Designing a nanobody against a fungal adaptin-like domain

How does a protein grip a surface where greasy and charged side chains sit side by side? That is the problem posed by the target, a fungal clathrin/coatomer adaptor adaptin-like N-terminal domain-containing protein. Its largely helical site mixes leucines and a phenylalanine with lysines, a glutamate and an asparagine. All structures and binding effects here come from computer prediction, not laboratory measurement.

Target sequence: MASFLESSYSLVHQDNLSDVPSMSELRTQLEKGTDESKIDTMKRILTIMLNGDPMPQLLMHIIRFVMPSKNKNLKKLLYFYYEICPKLDANGKLKQEMILVCNGIRNDLQAANEFIRGK

Starting nanobody: EVQLQASGGGLVQAGGSLRLSCAASGRTDGIALTAWFRQAPGKEREFVTAIIVEVGIASYTDSVKGRFTISRDNAKNTVYLEMNSLKPEDTAVYYCATASMSGLHRPYSRGAYAYWGQGTQVTVSS

Here is the predicted structure of the unmutated complex.
């Protein structure tokens, strides 16, 4: 049920991913990067995910180091990530990390609404 | 109500190249994903490649990676498929299709795509 991307993984691998960075490299880039370098890192992550590797081990790092950003381009990539990432655990229930994602989305919507109201 | 026009097909020798185009018109601001599928005679329509049009991130089926390149020109609402090193087994009708953000969950599935072009024939002779 929750393994759609896993079962499709071998059919959509992309050759130009042969130099895939390690999980440690990706985490470091997300922790220590500027918003501009994080944009490049997020594009690389999304490429890997669209090609069949859901990368669930990055979710908490993305929540910690990408979600707080105000950079519009980085936020766009974050919402593509949220759309693609697996949201259910093995029992078909929502992953606990998704509570943090929902709160982050609510905060982003609240900021937009406060901008409209302040006018 | 998106209309898709696929073009650029033709007859080519093995090892040759073709470039397909998929021009979108109508309500194109909701398009998140554009894909190419292909259907050989007697076979099911199968996924070839897809691109997230806003950011240019792409996925490819294994049999075409390294040979095919999908790209987009968002100013023209057009997606291209550059096919190189063509093989007889690439012979098929090629269809472009588009999906909204919800299609990102299952980019390889025909069911994720709401709008389809008419198709363009690609024939690769040995």
């Amino acid at each position: 049920m929750a393994s759609f991307l896993e079962s499709s993984y071998s059919l959509v691998h992309q050759d130009n991913l042969s130099d895939v960075p390690s999980m440690s490299e990706l985490r470091t880039q997300l922790e220590k990067g500027t918003d501009e370098s994080k944009i490049d890192t997020m594009k690389r992550i999304l490429t890997i995910m669209l090609n069949g590797d859901p990368m669930p081990q990055l979710l908490m790092h993305i929540i910690r180091f990408v979600m707080p950003s105000k950079n519009k381009n980085l936020k766009k990539l974050l919402y593509f990530y949220y759309e693609i990432c697996p949201k259910l655990d093995a029992n078909g229930k929502l992953k606990q990390e998704m509570i943090l994602v929902c709160n982050g989305i609510r905060n982003d919507l609240q900021a937009a609404n406060e901008f409209i109201r302040g006018k | 109500e998106v209309q898709l026009q696929a073009s650029g097909g033709g007859l080519v020798q093995a090892g040759g190249s073709l470039r397909l185009s998929c021009a979108a018109s109508g309500r194109t601001d909701g398009i998140a994903l554009t894909a190419w599928f292909r259907q050989a005679p007697g076979k099911e329509r199968e996924f070839v490649t897809a691109i997230i049009v806003e950011v240019g991130i792409a996925s490819y089926t294994d049999s075409v990676k390294g040979r095919f390149t999908i790209s987009r020109d968002n100013a023209k609402n057009t997606v291209y498929l550059e096919m190189n090193s063509l093989k007889p087994e690439d012979t098929a009708v090629y269809y472009c299709a588009t999906a909204s953000m919800s299609g990102l969950h299952r980019p390889y599935s025909r069911g994720a795509y709401a709008y389809w072009g008419q198709g363009t024939q690609v024939t690769v002779s040995s």

Numbering runs sequentially along each chain, with no antibody scheme. The nanobody meets the target through its CDR2 loop, including residues 52 to 59, and its CDR3 loop, including 101 to 108. Mutations are always in the binder. Each design is built on and compared with the reference, the best design so far.

Q: What consequence does Val55Ile + Ser59Gln have for binding?

A: Essentially none is predicted, so the reference stays. Ile55 extends valine's contact with target Leu77 to Lys76 and Phe80. Gln59 keeps a hydrogen bond to the target's Leu50 backbone but loses one to Asn51, and the repositioned binder loses Tyr108's bond to Leu50. Gains and losses may cancel.

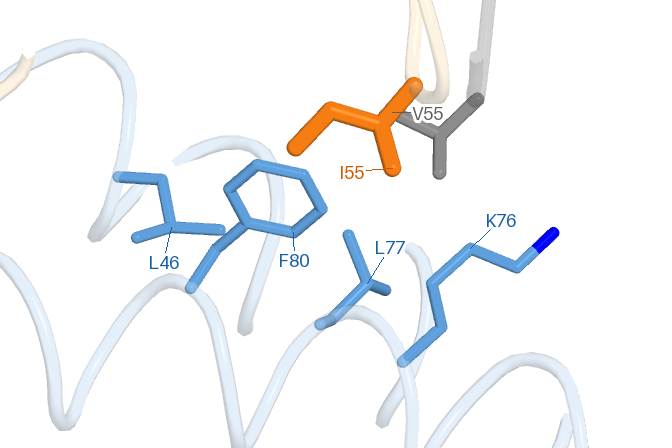
Val55Ile near Leu46, Lys76, Leu77 and Phe80, with the old side chain gray, the new one orange and target residues blue. Here and below, any dashes link polar atoms that lie close in one sampled model; only those that persist from model to model count as bonds in the text.

Q: What's the likely effect of Glu54Tyr + Ser59Leu + Ser102Lys + Pro107Tyr?

A: A large predicted loss in binding, with no reliable placement of the binder. Tyrosine cannot reproduce Glu54's salt bridge to target Lys76, and leucine lacks Ser59's hydrogen-bonding hydroxyl. Either could matter, as could the two CDR3 changes.

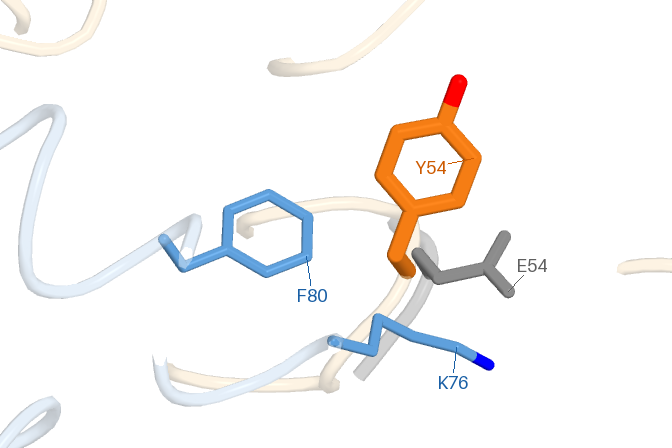
Glu54Tyr overlaid on the reference pose, near target Lys76 and Phe80.

Q: True or false: Ile52Met + Ser102Asn would boost affinity.

A: False; predicted affinity stays about level, and the reference stands. Methionine, also nonpolar, covers target Leu50 and Phe80 as isoleucine does. Residue 102 only grazes target Glu83 either way, while the binder's His105 loses a hydrogen bond to that glutamate.

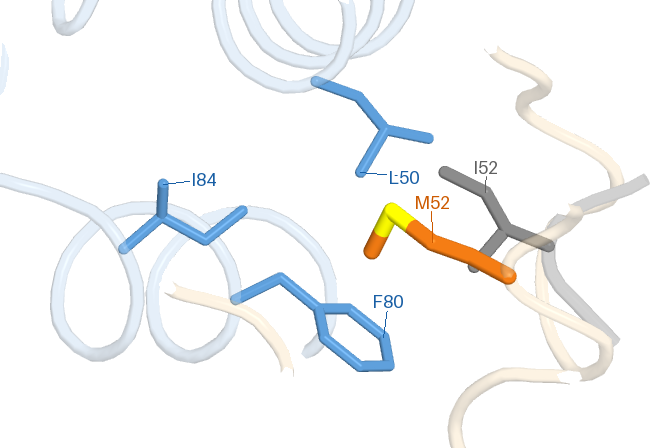
Ile52Met near target Leu50, Phe80 and Ile84.

Q: Might Ile57Phe + Ser59Gly + Leu104Ile + Arg106Asn make this a weaker binder?

A: Yes, much weaker by prediction, with no dependable binding geometry. In the reference, Ile57 nestles among target Lys43, Leu46, Thr47 and Leu50, where a ring may fit poorly. Glycine also removes Ser59's hydroxyl, and the leucine lying against target Phe80, Glu83 and Ile84 changes shape.

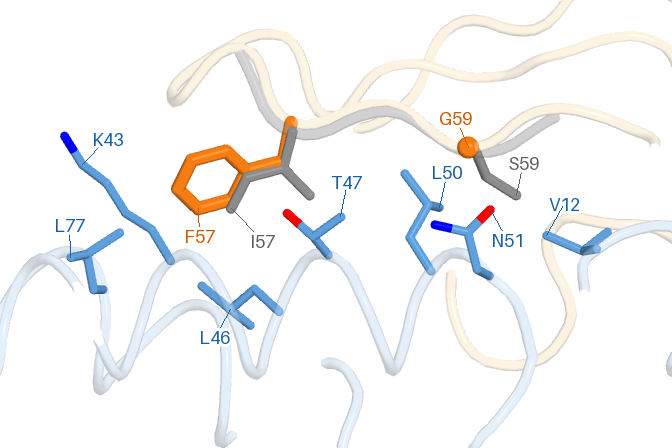
Ile57Phe and Ser59Gly near target Lys43, Leu46, Thr47, Leu50 and Asn51.

Q: Does Ile52Thr + Tyr108Leu leave affinity intact?

A: No, predicted affinity drops. Thr52 still reaches target Leu50 and Phe80 but is smaller and more polar, and Leu108 cannot make tyrosine's hydrogen bond to the Leu50 backbone. The binder moves, and its Met101, Leu104 and His105 lose contacts with target Phe80 or Glu83.

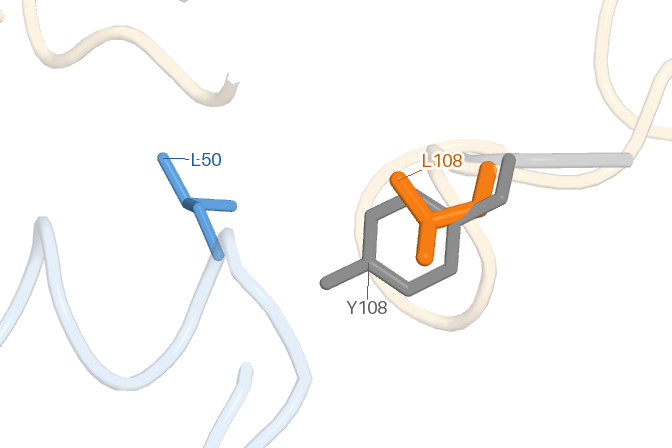
Tyr108Leu near target Leu50, with the old binder overlaid on the new pose.

Q: Explain what Ile52Tyr + Ala58Glu does to binding.

A: It severely impairs predicted binding, leaving the arrangement unresolved. Tyrosine may be too bulky for isoleucine's place against target Leu50 and Phe80. Residue 58 bonds to target Asn51 through its backbone, which glutamate could still do, though the added charge may hurt.

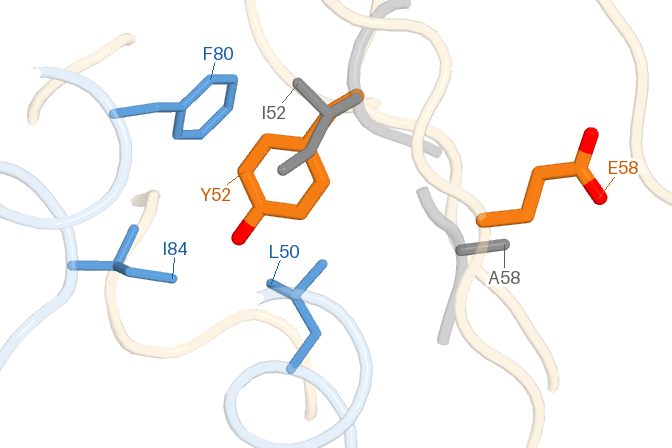
Ile52Tyr and Ala58Glu, with target Leu50, Phe80 and Ile84.

Q: What consequence does Val55Ile + Pro107Val have for binding?

A: Predicted binding becomes stronger, and this is the new reference. Ile55 adds target Phe80 to its Leu77 contact, while Val107 rests on target Leu50 as proline did. The binder resettles, losing hydrogen bonds from Ser59 to target Asn51 and from His105 to Glu83. A better nonpolar fit may outweigh them.

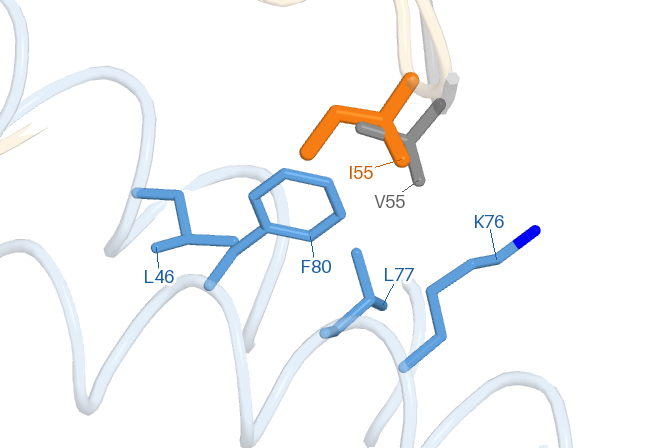
Val55Ile near target Leu46, Lys76, Leu77 and Phe80.

Q: What's the likely effect of Ile57Arg + Met101His + Leu104Met + Tyr108Trp?

A: Likely a large loss, and no convincing complex is modelled. Arginine brings positive charge beside target Lys43 and its nonpolar neighbours. Both CDR3 side chains touching target Phe80 also change, as does the tyrosine bonded to Leu50, so the cause is unclear.

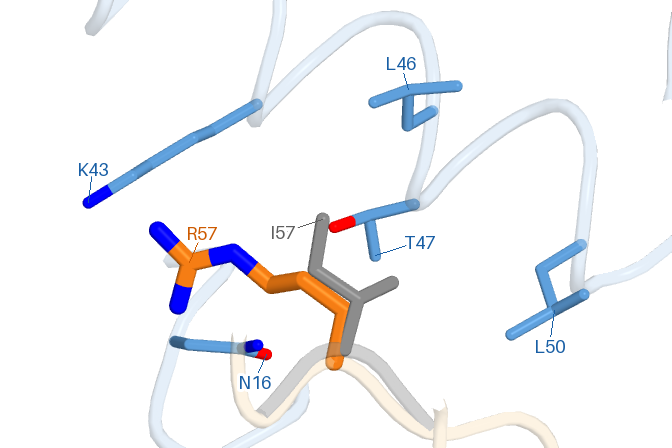
Ile57Arg overlaid on the reference pose, near target Lys43, Leu46, Thr47 and Leu50.

Q: True or false: Ile55Phe + Leu104Phe would boost affinity.

A: False; predicted affinity goes down. Phe55 adds target Lys76 to its contacts, Phe104 trades target Glu83 for Ile84, and Ser59 regains its bond to Asn51. These contacts do not explain the loss, though the binder's altered position suggests the rings fit awkwardly.

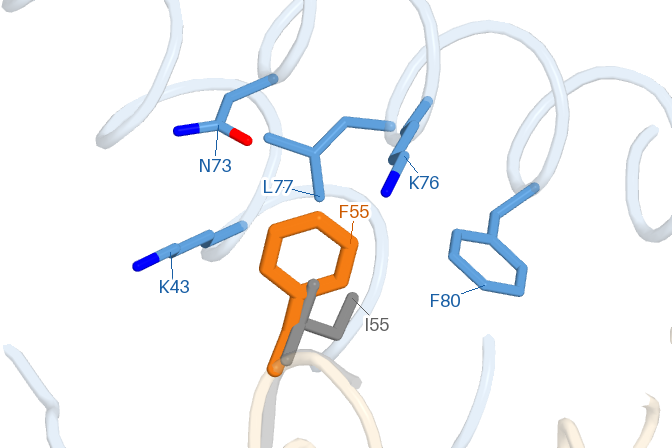
Ile55Phe near target Lys76, Leu77 and Phe80, with the old binder overlaid on the new pose.

Q: Might Ser59Ile + Val107Lys make this a weaker binder?

A: Yes, it is predicted to be weaker. Ile59 loses serine's hydrogen bond to the target's Leu50 backbone. Lys107 forms one there but gives up valine's nonpolar contact. As the binder moves, the backbones of its Ala58 and Tyr60 release target Asn51, which probably adds to the cost.

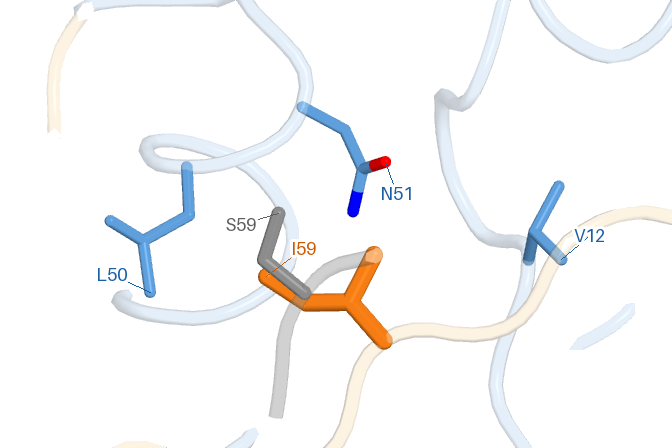
Ser59Ile near target Val12, Leu50 and Asn51.

Q: Does Glu54Gln + Ile57Gln leave affinity intact?

A: No, predicted affinity drops sharply, and the binder's placement is uncertain. Gln54 resembles glutamate in shape but lacks the charge that pairs with target Lys76. Gln57 puts a polar amide against target Leu46 and Leu50. Either change could be responsible.

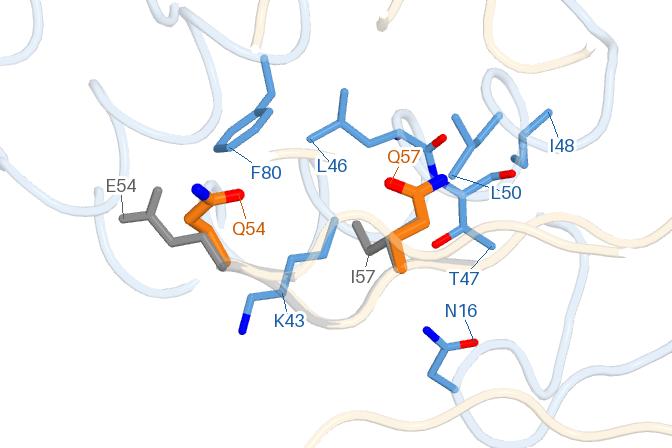
Ile57Gln and Glu54Gln overlaid on the reference pose, near target Lys43, Leu46, Leu50 and Phe80.

Q: Explain what Glu54Arg + Ile55Leu + Ile57Phe + Leu104Pro does to binding.

A: It greatly impairs predicted binding, and no credible complex emerges. Arg54 would face target Lys76 with a like charge, residues 55 and 57 change shape against the target's helices, and proline removes the leucine's reach toward target Phe80.

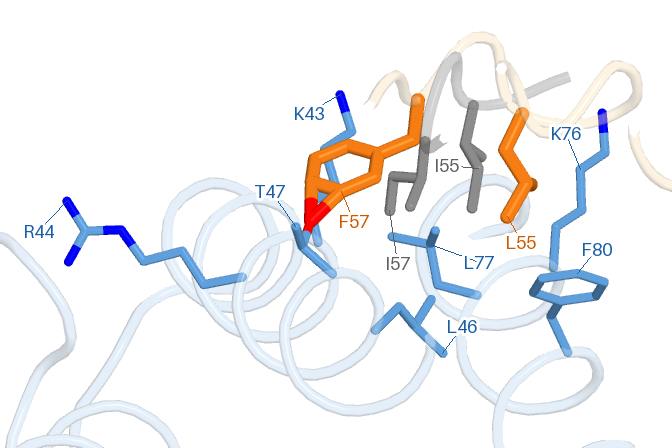
Ile57Phe and Ile55Leu near target Lys43, Leu46, Thr47, Leu77 and Phe80.

Q: What consequence does Ile55Val + Ala58Asn have for binding?

A: Predicted binding becomes weaker. Val55 still touches target Leu77 and Phe80, Asn58 keeps the backbone bond to Asn51, and Ser59 regains its own. However, the binder's Ile57 loses contact with target Leu50, so looser packing is a plausible cause.

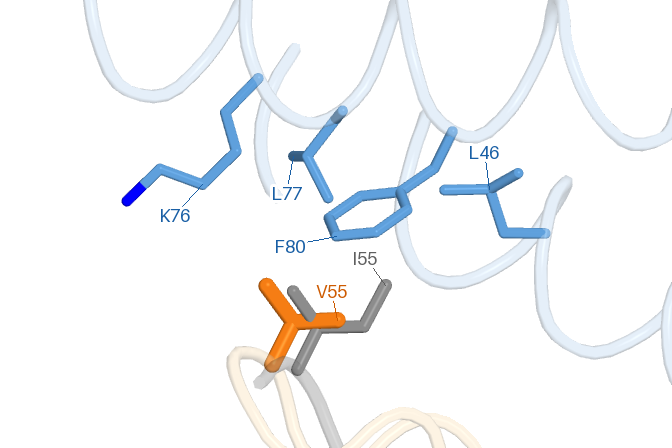
Ile55Val near target Leu46, Lys76, Leu77 and Phe80.

Q: What's the likely effect of Val53Leu + Ala58Lys + Tyr108Arg + Ser109Asn?

A: Likely a gain in binding, making this the new reference. Arg108 replaces tyrosine's bond to the target's Leu50 backbone by lying against Asn51 and hydrogen-bonding to it. Lys58 keeps its backbone bond to Asn51, and residues 53 and 109 make no lasting contact. Arginine is the visible change at the interface, but its contribution is not isolated.

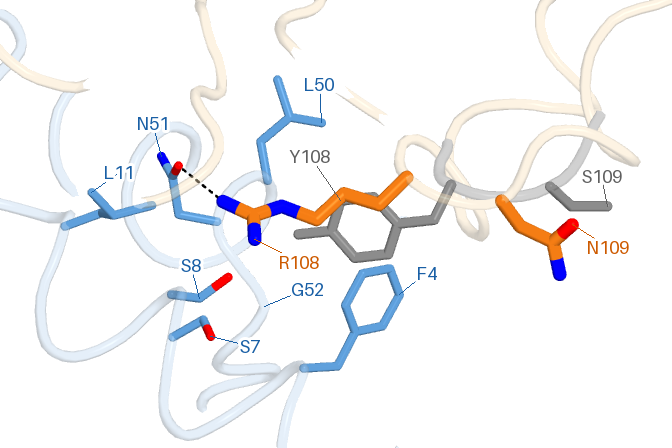
Tyr108Arg and Ser109Asn, with target residues including Leu11, Leu50 and Asn51.

Q: True or false: Ile57Glu + Ser59Pro would boost affinity.

A: False; predicted affinity falls steeply, with no trustworthy docking. Glu57 would press a charge against target Leu46 and Leu50, a cost that nearby Lys43 may not repay. Proline cannot donate Ser59's hydrogen bond to Leu50 and may distort the backbone.

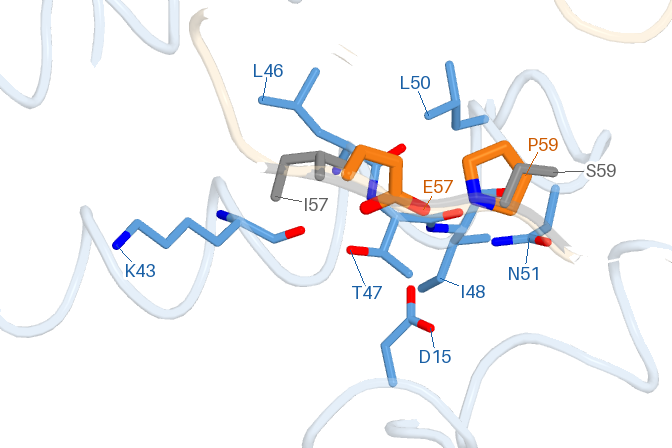
Ile57Glu and Ser59Pro overlaid on the reference pose, near target Lys43, Leu46, Leu50 and Asn51.

Q: Might Ile52Met + Arg108Leu make this a weaker binder?

A: Yes, far weaker by prediction. Met52 retains target Leu50 and Phe80, but Leu108 loses arginine's hold on Asn51 and the binder repositions. Since Met52 was tolerated in an earlier design, the loss at 108 is the likelier cause.

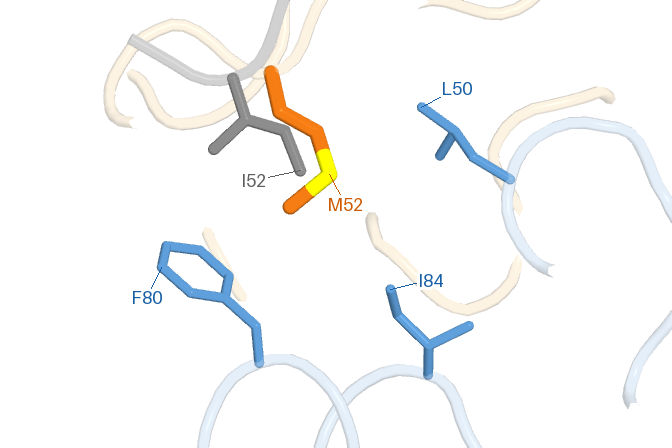
Ile52Met near target Leu50, Phe80 and Ile84.

Q: Does Ile52Trp + Ser59Arg leave affinity intact?

A: No, predicted affinity plunges, and the binding mode is undetermined. Both side chains grow considerably where isoleucine and serine sat against target Leu50, so crowding is plausible.

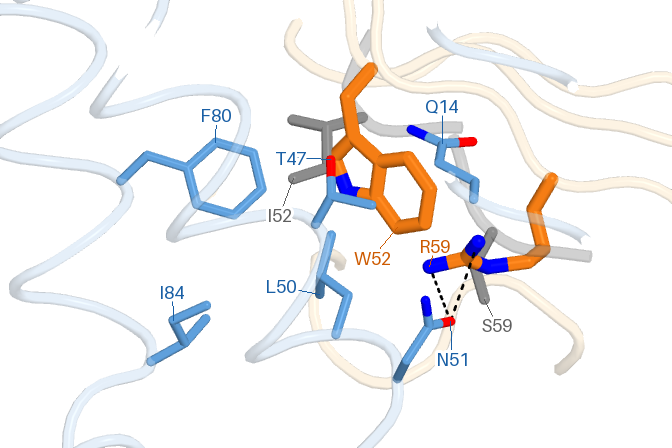
Ile52Trp and Ser59Arg near target Thr47, Leu50, Asn51 and Phe80.

Q: Explain what Thr34Met + Ala99Leu does to binding.

A: It enhances predicted binding, and the design becomes the reference. Neither position, in CDR1 and CDR3 respectively, steadily touches the target before or after, although the binder's His105 gains contact with target Ile84. The larger side chains may support the loops from within, but the contacts cannot establish that.

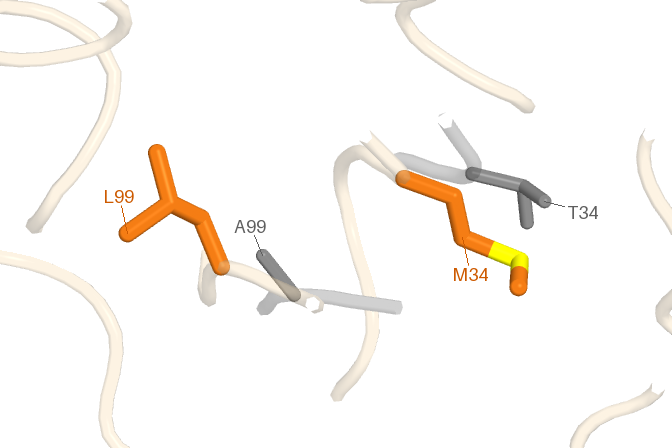
Thr34Met and Ala99Leu, with no target residue close enough to draw.

This last design is the best overall, with a confidently modelled interface and far stronger predicted binding than the start. It carries Thr34Met + Val53Leu + Val55Ile + Ala58Lys + Ala99Leu + Pro107Val + Tyr108Arg + Ser109Asn.

Final nanobody: EVQLQASGGGLVQAGGSLRLSCAASGRTDGIALMAWFRQAPGKEREFVTAIILEIGIKSYTDSVKGRFTISRDNAKNTVYLEMNSLKPEDTAVYYCATLSMSGLHRVRNRGAYAYWGQGTQVTVSS

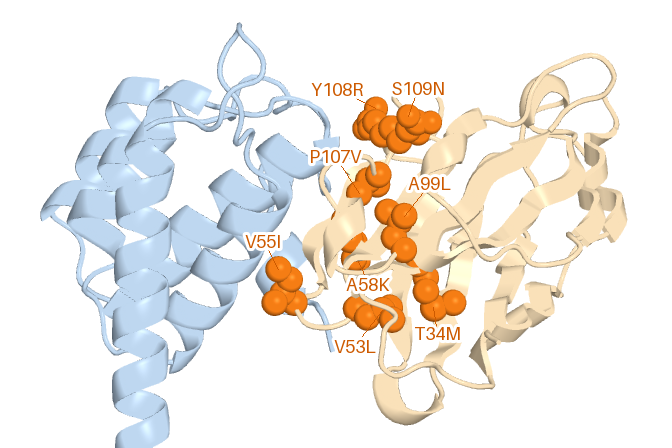
The final complex, target pale blue and binder pale orange, with side chains that differ from the start as orange spheres.

The predictions favor covering the target's Leu46, Leu50, Leu77 and Phe80 with medium-sized nonpolar side chains: isoleucine at binder positions 52, 55 and 57, Met101, Leu104 and Val107. Around these, they favor Glu54 paired with target Lys76, a small hydrogen-bond donor at 59 for the Leu50 backbone, and Arg108 joining the backbones of 58 and 60 at target Asn51. Larger nonpolar residues at 34 and 99 appear to help indirectly.

They disfavor aromatic rings at 52, 55 and 57, polar or charged residues at 57, loss of the negative charge at 54, and nonpolar replacements at 59 or 108. Every design altering Glu54 or Ile57 fares far worse in prediction, but mutations always come in groups here, so each single-position preference remains an inference.